Researcher: The target is a lipocalin-like domain-containing protein from Parabacteroides, possibly just one domain of it, and the binder is a nanobody.

Target sequence: MFGKWQLQKVEASGNVQNVDTVYFNFEHSLFMYQVYVTEIDSFRHQYGYNTLEGEKTLLLELENDPRPISKFLPYTDWNSSKQTYTIDKLESKQLILSREGKTYTFRKF

Starting nanobody: QVQLVESGGGLVQAGGSLRLSCAASERIDRFNSMGWFRQAPGKEREFVAAISIIFGDIDYADSVKGRFTISRDNNKNTISLQMNSLKPEDTAVYYCAAGYLSNDLSIEEEYAHWGQGTQVTVSS

This is the structural model for those sequences.
């Protein structure tokens, strides 16, 4: 899973949202959520950790330090500092995550 | 510089249907969220429906759930609101809004751009 992954699309109930502003970054236990914010023509990011539980459960957590997550979460679809995904596919160039009826397709960046 | 223009408002009898459209001057995939709010005379503006452009989450006010459907057209710079089983209490000016935040879609203050509104009148 190591490296930078760009979100390409989110699918739910037959609807597809094409996306190119969201990045998940993985290095060992480190996780970084990164978003390009068009309003300010700049990136925002938040660091945290990733944990693999069992074979296919990915737990992501964002840290509230040194920057408050309350300033970052509004750019995401997260309601808290933690989110759990199922790994549906992990290949050299493609990562597919799912949760709560949504499917997230990433490409290696 | 962003402009939002609503269309599709009008007069309809109770039980009828209308479809509102909101055209953006830019591609809507530059926004994180878009939605609809409404304001009846003498009342505060209230949330109706919204969609996360990035993540696809959809939220509806309880008063319209099951009757209204928000959608986006990937081939156009538009979102739409299909309004079925209309009631006199749905009478309001309907506003399109767009913003750069994507969680908690119902918060009016989180929207940066607003249209001028379109009147919907539902007669009994």
């Amino acid at each position: 899973m190591f490296g930078k992954w760009q979100l390409q699309k989110v699918e739910a109930s037959g609807n597809v949202q094409n996306v190119d502003t969201v990045y998940f970054n993985f290095e060992h236990s480190l996780f970084m959520y990164q978003v390009y914010v068009t309003e300010i023509d700049s990136f925002r990011h938040q660091y945290g950790y990733n944990t693999l539980e069992g074979e296919k459960t990915l737990l992501l957590e964002l840290e509230n330090d040194p920057r408050p997550i309350s300033k970052f979460l509004p750019y995401t679809d997260w309601n808290s500092s933690k989110q759990t995904y199922t790994i549906d596919k992990l290949e050299s160039k493609q990562l597919i995550l799912s949760r709560e009826g949504k499917t997230y397709t990433f490409r290696k960046f | 510089q962003v402009q939002l223009v609503e269309s599709g408002g009008g007069l309809v009898q109770a039980g009828g249907s209308l479809r509102l459209s909101c055209a953006a001057s830019e591609r809507i995939d530059r926004f994180n969220s878009m939605g609809w709010f409404r304001q009846a005379p003498g009342k505060e503006r209230e949330f109706v429906a919204a969609i996360s452009i990035i993540f696809g989450d959809i939220d509806y006010a309880d008063s319209v759930k099951g009757r209204f459907t928000i959608s986006r057209d990937n081939n156009k710079n538009t979102i739409s609101l299909q309004m079925n089983s209309l009631k006199p209490e749905d009478t309001a000016v309907y506003y399109c809004a767009a913003g750069y935040l994507s969680n908690d879609l119902s918060i009016e203050e989180e929207y940066a751009h607003w249209g001028q509104g379109t009147q919907v009148t539902v007669s009994s």

Where is the site?

Modeller: It spans the target's strands around Val10, Gln17 and Lys102, a helix and loop from Leu73 to Asn79, and helical Thr38 and Glu39. Numbering is sequential along each chain, without an antibody scheme. All structures and binding effects here come from computation, not measurement.

Researcher: Each variant is compared with its parent, the best design so far. What does N32F/I51V/D57T do?

Modeller: Asn32 in CDR1 grazes the target's Tyr75. In CDR2, Ile51 has no steady contact, while Asp57 forms a salt bridge with target Lys102, near the like-charged Asp77. The variant is predicted to be deleterious and has no reliable pose. Losing the salt bridge may matter, but the substitutions cannot be separated.

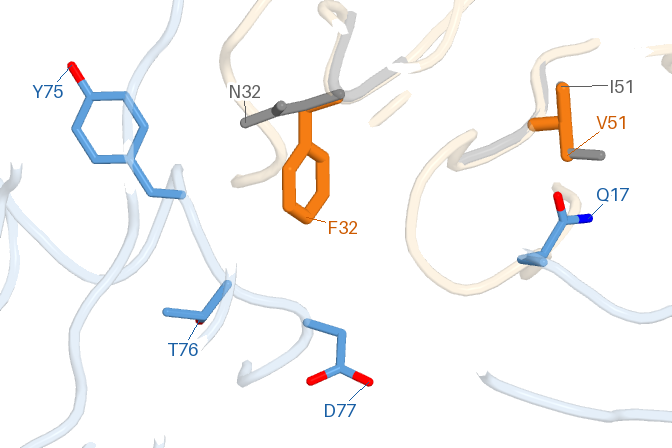
N32F and I51V laid onto the parent's pose near target Gln17 and Tyr75 to Asp77, with old side chains gray, new ones orange and target residues blue. The close-ups each come from a single predicted structure, whose polar contacts are dashed; the description keeps to bonds found in a majority of the models.

Researcher: And L101Y/D104A, in CDR3?

Modeller: Leu101 rests against the target's Pro74 and Tyr75, and Asp104 has no lasting contact. The modelled interaction gets stronger, so this becomes the parent. Tyr101 meets the same residues, Ala104 stays clear, and the binder's Phe55 loses a backbone hydrogen bond to target Lys102. An aromatic ring could suit proline and tyrosine, but removing the acid could also contribute.

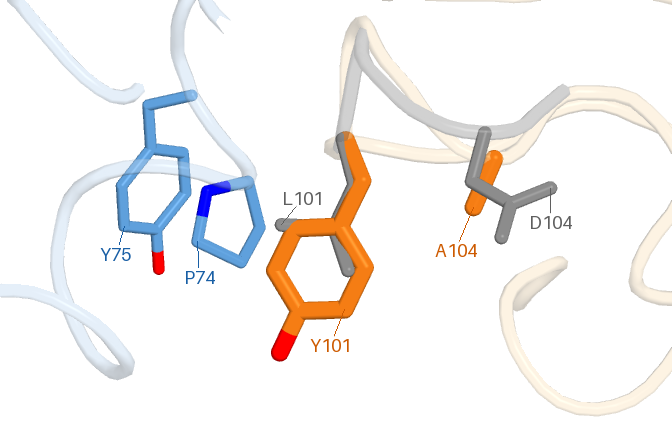
L101Y and D104A with target Pro74 and Tyr75.

Researcher: What about I53V/Y101W/S102N?

Modeller: Ile53 in CDR2 brushes the target's Gln17, and Tyr101 lies on Pro74 and Tyr75. The binder's Ser102 makes a backbone-to-backbone hydrogen bond with Pro74, bonds to Tyr75's backbone and touches Thr76. The prediction is strongly deleterious, with no dependable placement. Larger side chains at 101 and 102 may crowd this stretch.

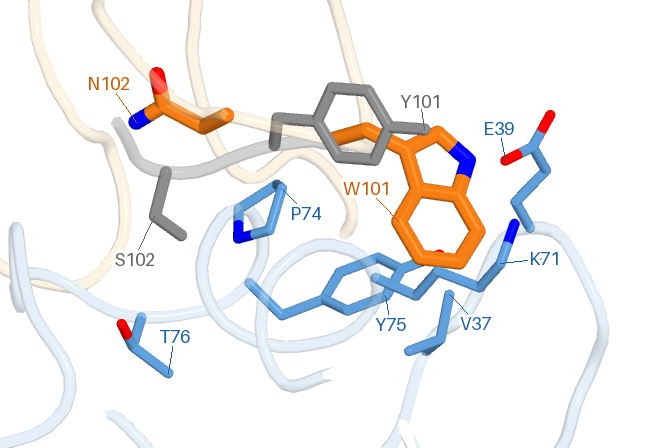
Y101W and S102N laid onto the parent's pose near target Glu39 and Pro74 to Thr76.

Researcher: What does S102Y do alone?

Modeller: It replaces that serine tucked against the target's Pro74 to Thr76. The modelled interaction gets much weaker, and the pose is uncertain. With the two backbones close enough to hydrogen-bond, there is probably no room for a ring.

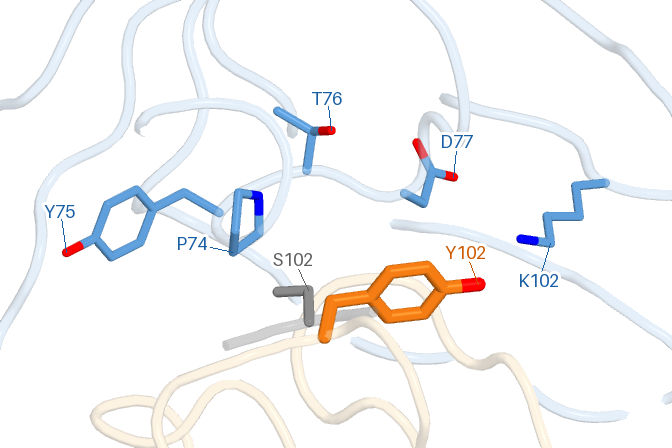
S102Y with target Pro74 to Asp77 and Lys102.

Researcher: How does R30T/I53L/D57S fare?

Modeller: Arg30 in CDR1 touches the target's Thr38 and bonds to it through backbone, Ile53 skims Gln17, and Asp57 pairs with Lys102. This combination is predicted to be highly deleterious, yielding no trustworthy pose. Again the salt-bridging acid is removed, though never by itself.

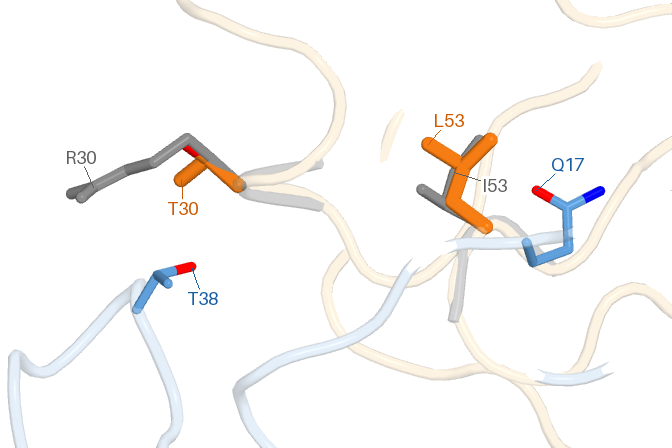
R30T and I53L laid onto the parent's pose near target Gln17 and Thr38.

Researcher: And I54L/Y101D?

Modeller: Ile54 in CDR2 leans on the target's Val19, and Tyr101 covers Pro74 and Tyr75. The modelled interaction becomes far weaker, with no clear placement. A short acid plausibly makes a poor cover for those rings, but I54L may share the cost.

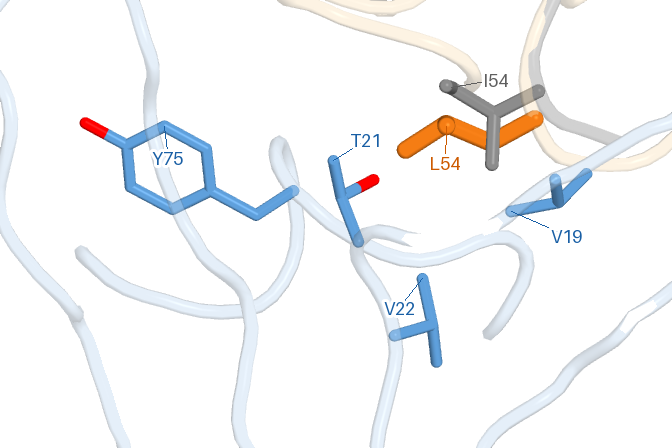
I54L with target Val19, Thr21, Val22 and Tyr75.

Researcher: What happens with A112K?

Modeller: Ala112 in CDR3 has no regular contact with the target. The substitution is predicted to be beneficial and is carried forward. Lys112 just reaches the target's Glu39, so charge attraction is a reasonable explanation, although no salt bridge appears.

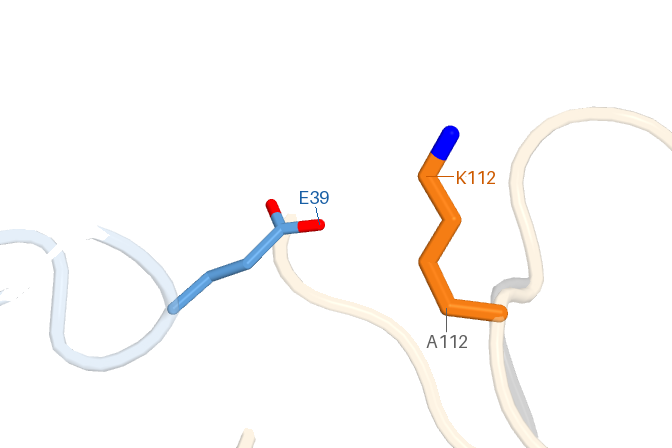
A112K with target Glu39.

Researcher: And R30S/I58T?

Modeller: Arg30 has its contact and backbone bond with the target's Thr38, while Ile58 in CDR2 makes no steady contact. Here the modelled interaction gets weaker. Ser30 keeps both interactions and Thr58 stays away, so the contacts do not explain the loss.

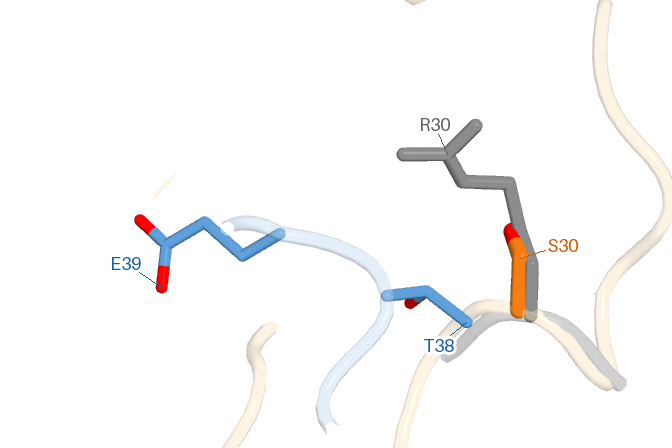
R30S with target Thr38 and Glu39.

Researcher: What about F55L/S102T?

Modeller: Phe55 in CDR2 sits against the target's Thr76 and Asp77, and the binder's Ser102 nestles along Pro74 to Thr76. A strongly deleterious effect is predicted, and the pose is unresolved. Threonine's extra methyl may crowd a tight spot, or leucine may fill the ring's space poorly.

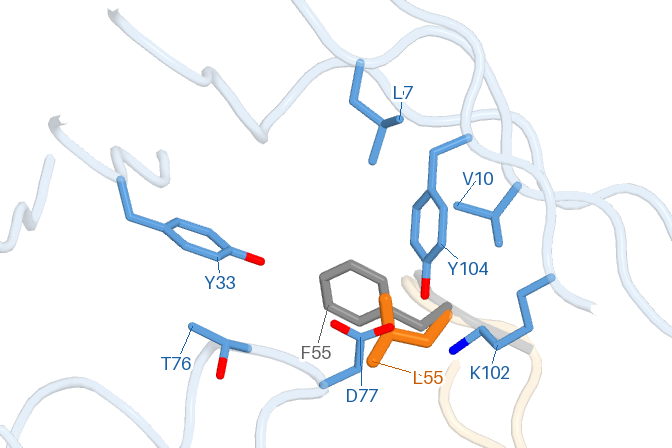
F55L laid onto the parent's pose near target Tyr33, Thr76, Asp77 and Lys102.

Researcher: And F55N/N103M?

Modeller: Phe55 has those same contacts. Asn103 in CDR3 lies against the target's Pro74 and hydrogen-bonds to the backbones of Leu73, Pro74, Thr76 and Trp78. The modelled interaction weakens sharply, leaving no credible pose. Methionine cannot reproduce an amide's hydrogen bonds, and asparagine lacks a ring's nonpolar surface, so either could be responsible.

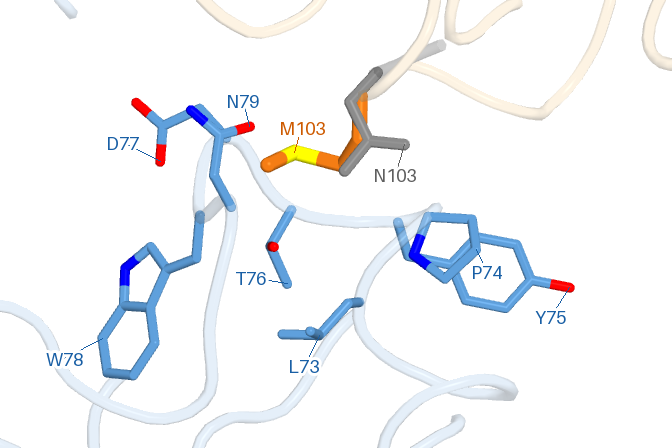
N103M laid onto the parent's pose near target Leu73 to Asn79.

Researcher: What does G56L/Y101K/S102A do?

Modeller: Gly56 in CDR2 hardly reaches the target's Gln17, Tyr101 rests on Pro74 and Tyr75, and the binder's Ser102 runs along Pro74 to Thr76. This variant is predicted to be beneficial and becomes the parent. Leu56 spreads across the target's Val10, Glu11, Ala12, Asn15, Val16 and Gln17. Lys101 keeps the tyrosine's contacts, presumably through its long carbon chain. Ala102 retains only the backbone bond with Pro74, and Asn103 loses its bond to Leu73. The newly covered strand surface is a likely source of the gain, but no variant isolates it.

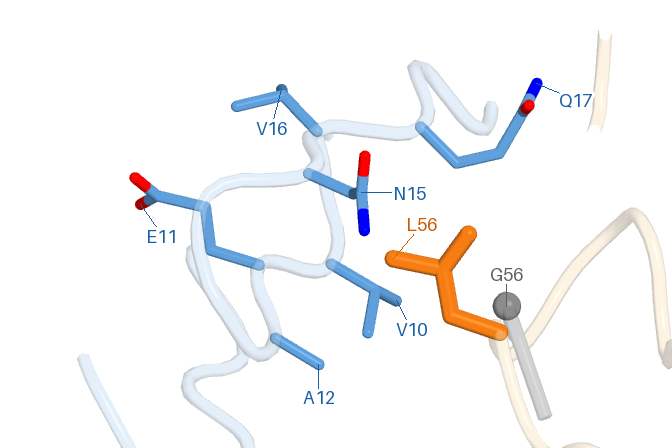
G56L with target Val10 to Ala12 and Asn15 to Gln17.

Researcher: How about N32H/N103D?

Modeller: Asn32 lightly touches the target's Tyr75, while Asn103 lies on Pro74 and bonds to the backbones of Pro74 and Trp78. The predicted effect is deleterious. His32 makes only glancing contacts with target Val35, Tyr36 and Tyr75. Asp103 keeps the Pro74 interactions but loses the Trp78 bond, perhaps because a carboxylate cannot donate a hydrogen bond. His32 may also contribute.

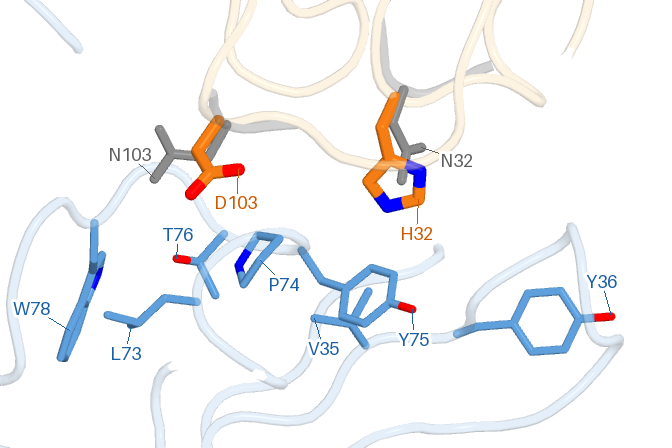
N103D and N32H with target Val35, Tyr36, Leu73 to Thr76 and Trp78.

Researcher: And F55M/L56F?

Modeller: Phe55 contacts the target's Thr76 and Asp77, and its backbone bond to Lys102 is present again in this parent. Leu56 covers the strand patch. The modelled interaction is much weaker, with no convincing placement. A rigid ring at 56 may fit that patch badly, though position 55 changes too.

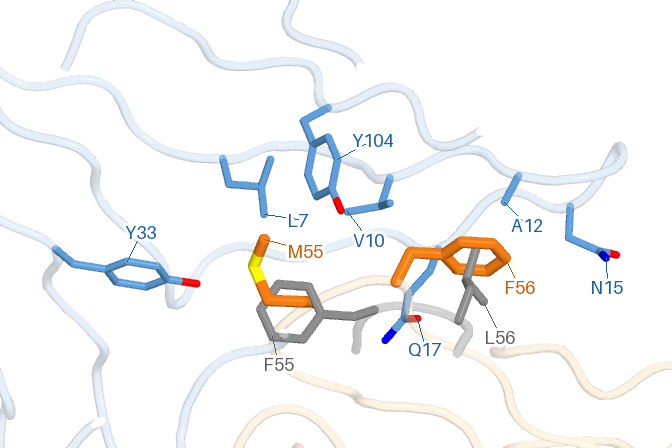
L56F and F55M with target Val10, Ala12, Asn15, Gln17 and Tyr33.

Researcher: What about F55M by itself?

Modeller: It replaces the same ring beside the target's Thr76 and Asp77. It is predicted to be deleterious, though less so than the pair, which suggests L56F adds its own cost. Met55 keeps the Asp77 contact and Lys102 bond but misses Thr76, and the binder's Arg30 loses its bond to Thr38. A flexible chain probably fills this space less well than a flat ring.

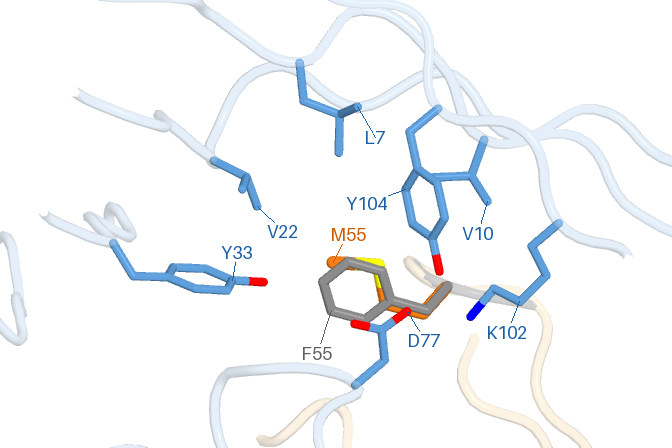
F55M with target Val22, Tyr33, Asp77 and Lys102.

Researcher: And E110H?

Modeller: Glu110 in CDR3 has no persistent target contact. The modelled interaction gets stronger, making this the parent. His110 settles against the target's Pro74. The binder's Asn103 gains hydrogen bonds to Thr76's backbone and to Asn79, and Lys112 sits more closely on Glu39, although Arg30 loses its Thr38 bond. A ring against the proline may help seat the whole loop.

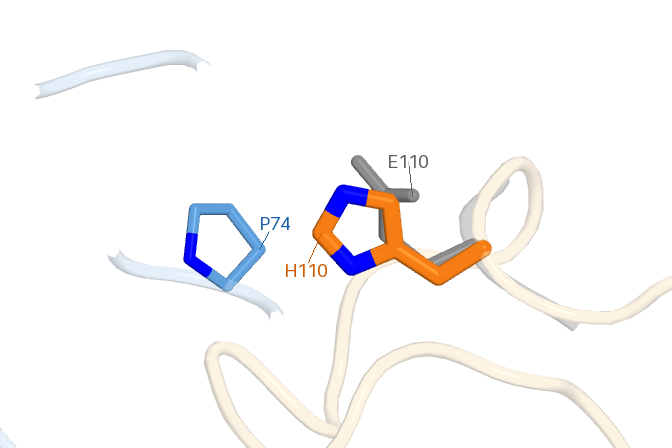
E110H with target Pro74.

Researcher: What does I54L/D57Y/Y100S do?

Modeller: Ile54 now skims the target's Val10, Gln17 and Val19, Asp57 pairs with Lys102, and Tyr100 in CDR3 rests on Glu39. The prediction is deleterious. Leu54 contacts target Val19 and Val22. Ser100 touches Glu39 and bonds to it through backbone, and the binder's His113 also bonds to it. However, Lys112 leaves Glu39, and Tyr57 merely grazes Lys102. The lost charge interactions may outweigh the new contacts.

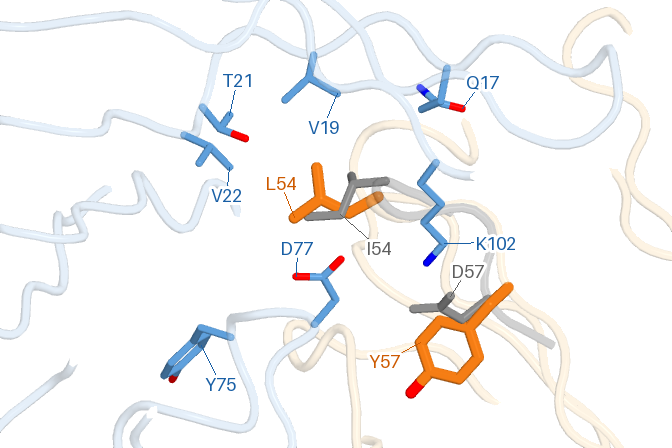
I54L and D57Y with target Val19, Val22, Asp77 and Lys102.

Researcher: And F55L alone?

Modeller: Phe55 still lies on the target's Thr76 and Asp77, with its backbone bond to Lys102. Leucine is predicted to be strongly deleterious. It keeps all those interactions, and the binder's Ile54 even gains closer contact with Val19, so the contacts do not explain the drop. The ring's size and flatness may be what matters.

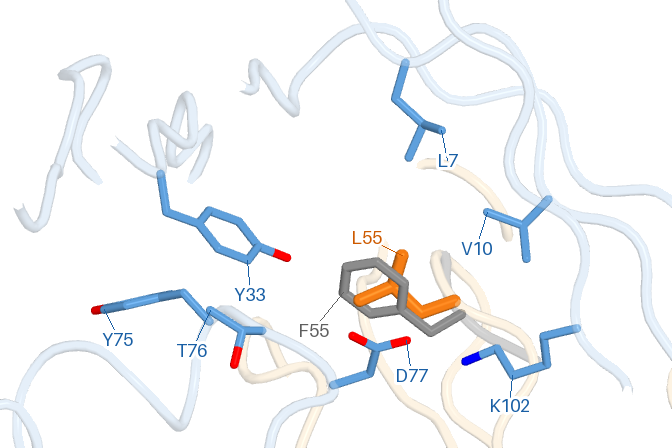
F55L with target Tyr33, Thr76, Asp77 and Lys102.

Researcher: Which design is best overall?

Modeller: The one carrying G56L/L101K/S102A/D104A/E110H/A112K. Its predicted binding is far better than the start's, and its modelled interface is confident.

Final nanobody: QVQLVESGGGLVQAGGSLRLSCAASERIDRFNSMGWFRQAPGKEREFVAAISIIFLDIDYADSVKGRFTISRDNNKNTISLQMNSLKPEDTAVYYCAAGYKANALSIEEHYKHWGQGTQVTVSS

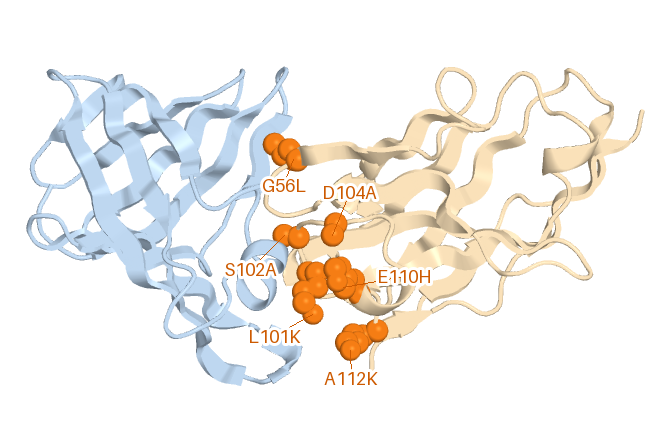
The final complex, with the target pale blue, the binder pale orange and side chains that differ from the start as orange spheres.

Researcher: What does this target want from a binder?

Modeller: In CDR2, the predictions favor phenylalanine at 55 against the target's Thr76 and Asp77, leucine at 56 over the strand patch, and aspartate at 57 facing Lys102. Framework Arg72 also hydrogen-bonds to target Gln17, though it is never varied.

In CDR3, they favor surrounding the target's Pro74: tyrosine or lysine at 101, a small residue at 102, asparagine at 103 for its hydrogen bonds, and histidine at 110. Near target Glu39, they favor lysine at 112 alongside the existing Tyr100.

The clearest things to avoid are leucine or methionine at 55 and a bulky ring at 102. A ring at 56, an acid at 101, and replacing Asp57 or Asn103 also look unfavorable, but that evidence comes only from combined substitutions.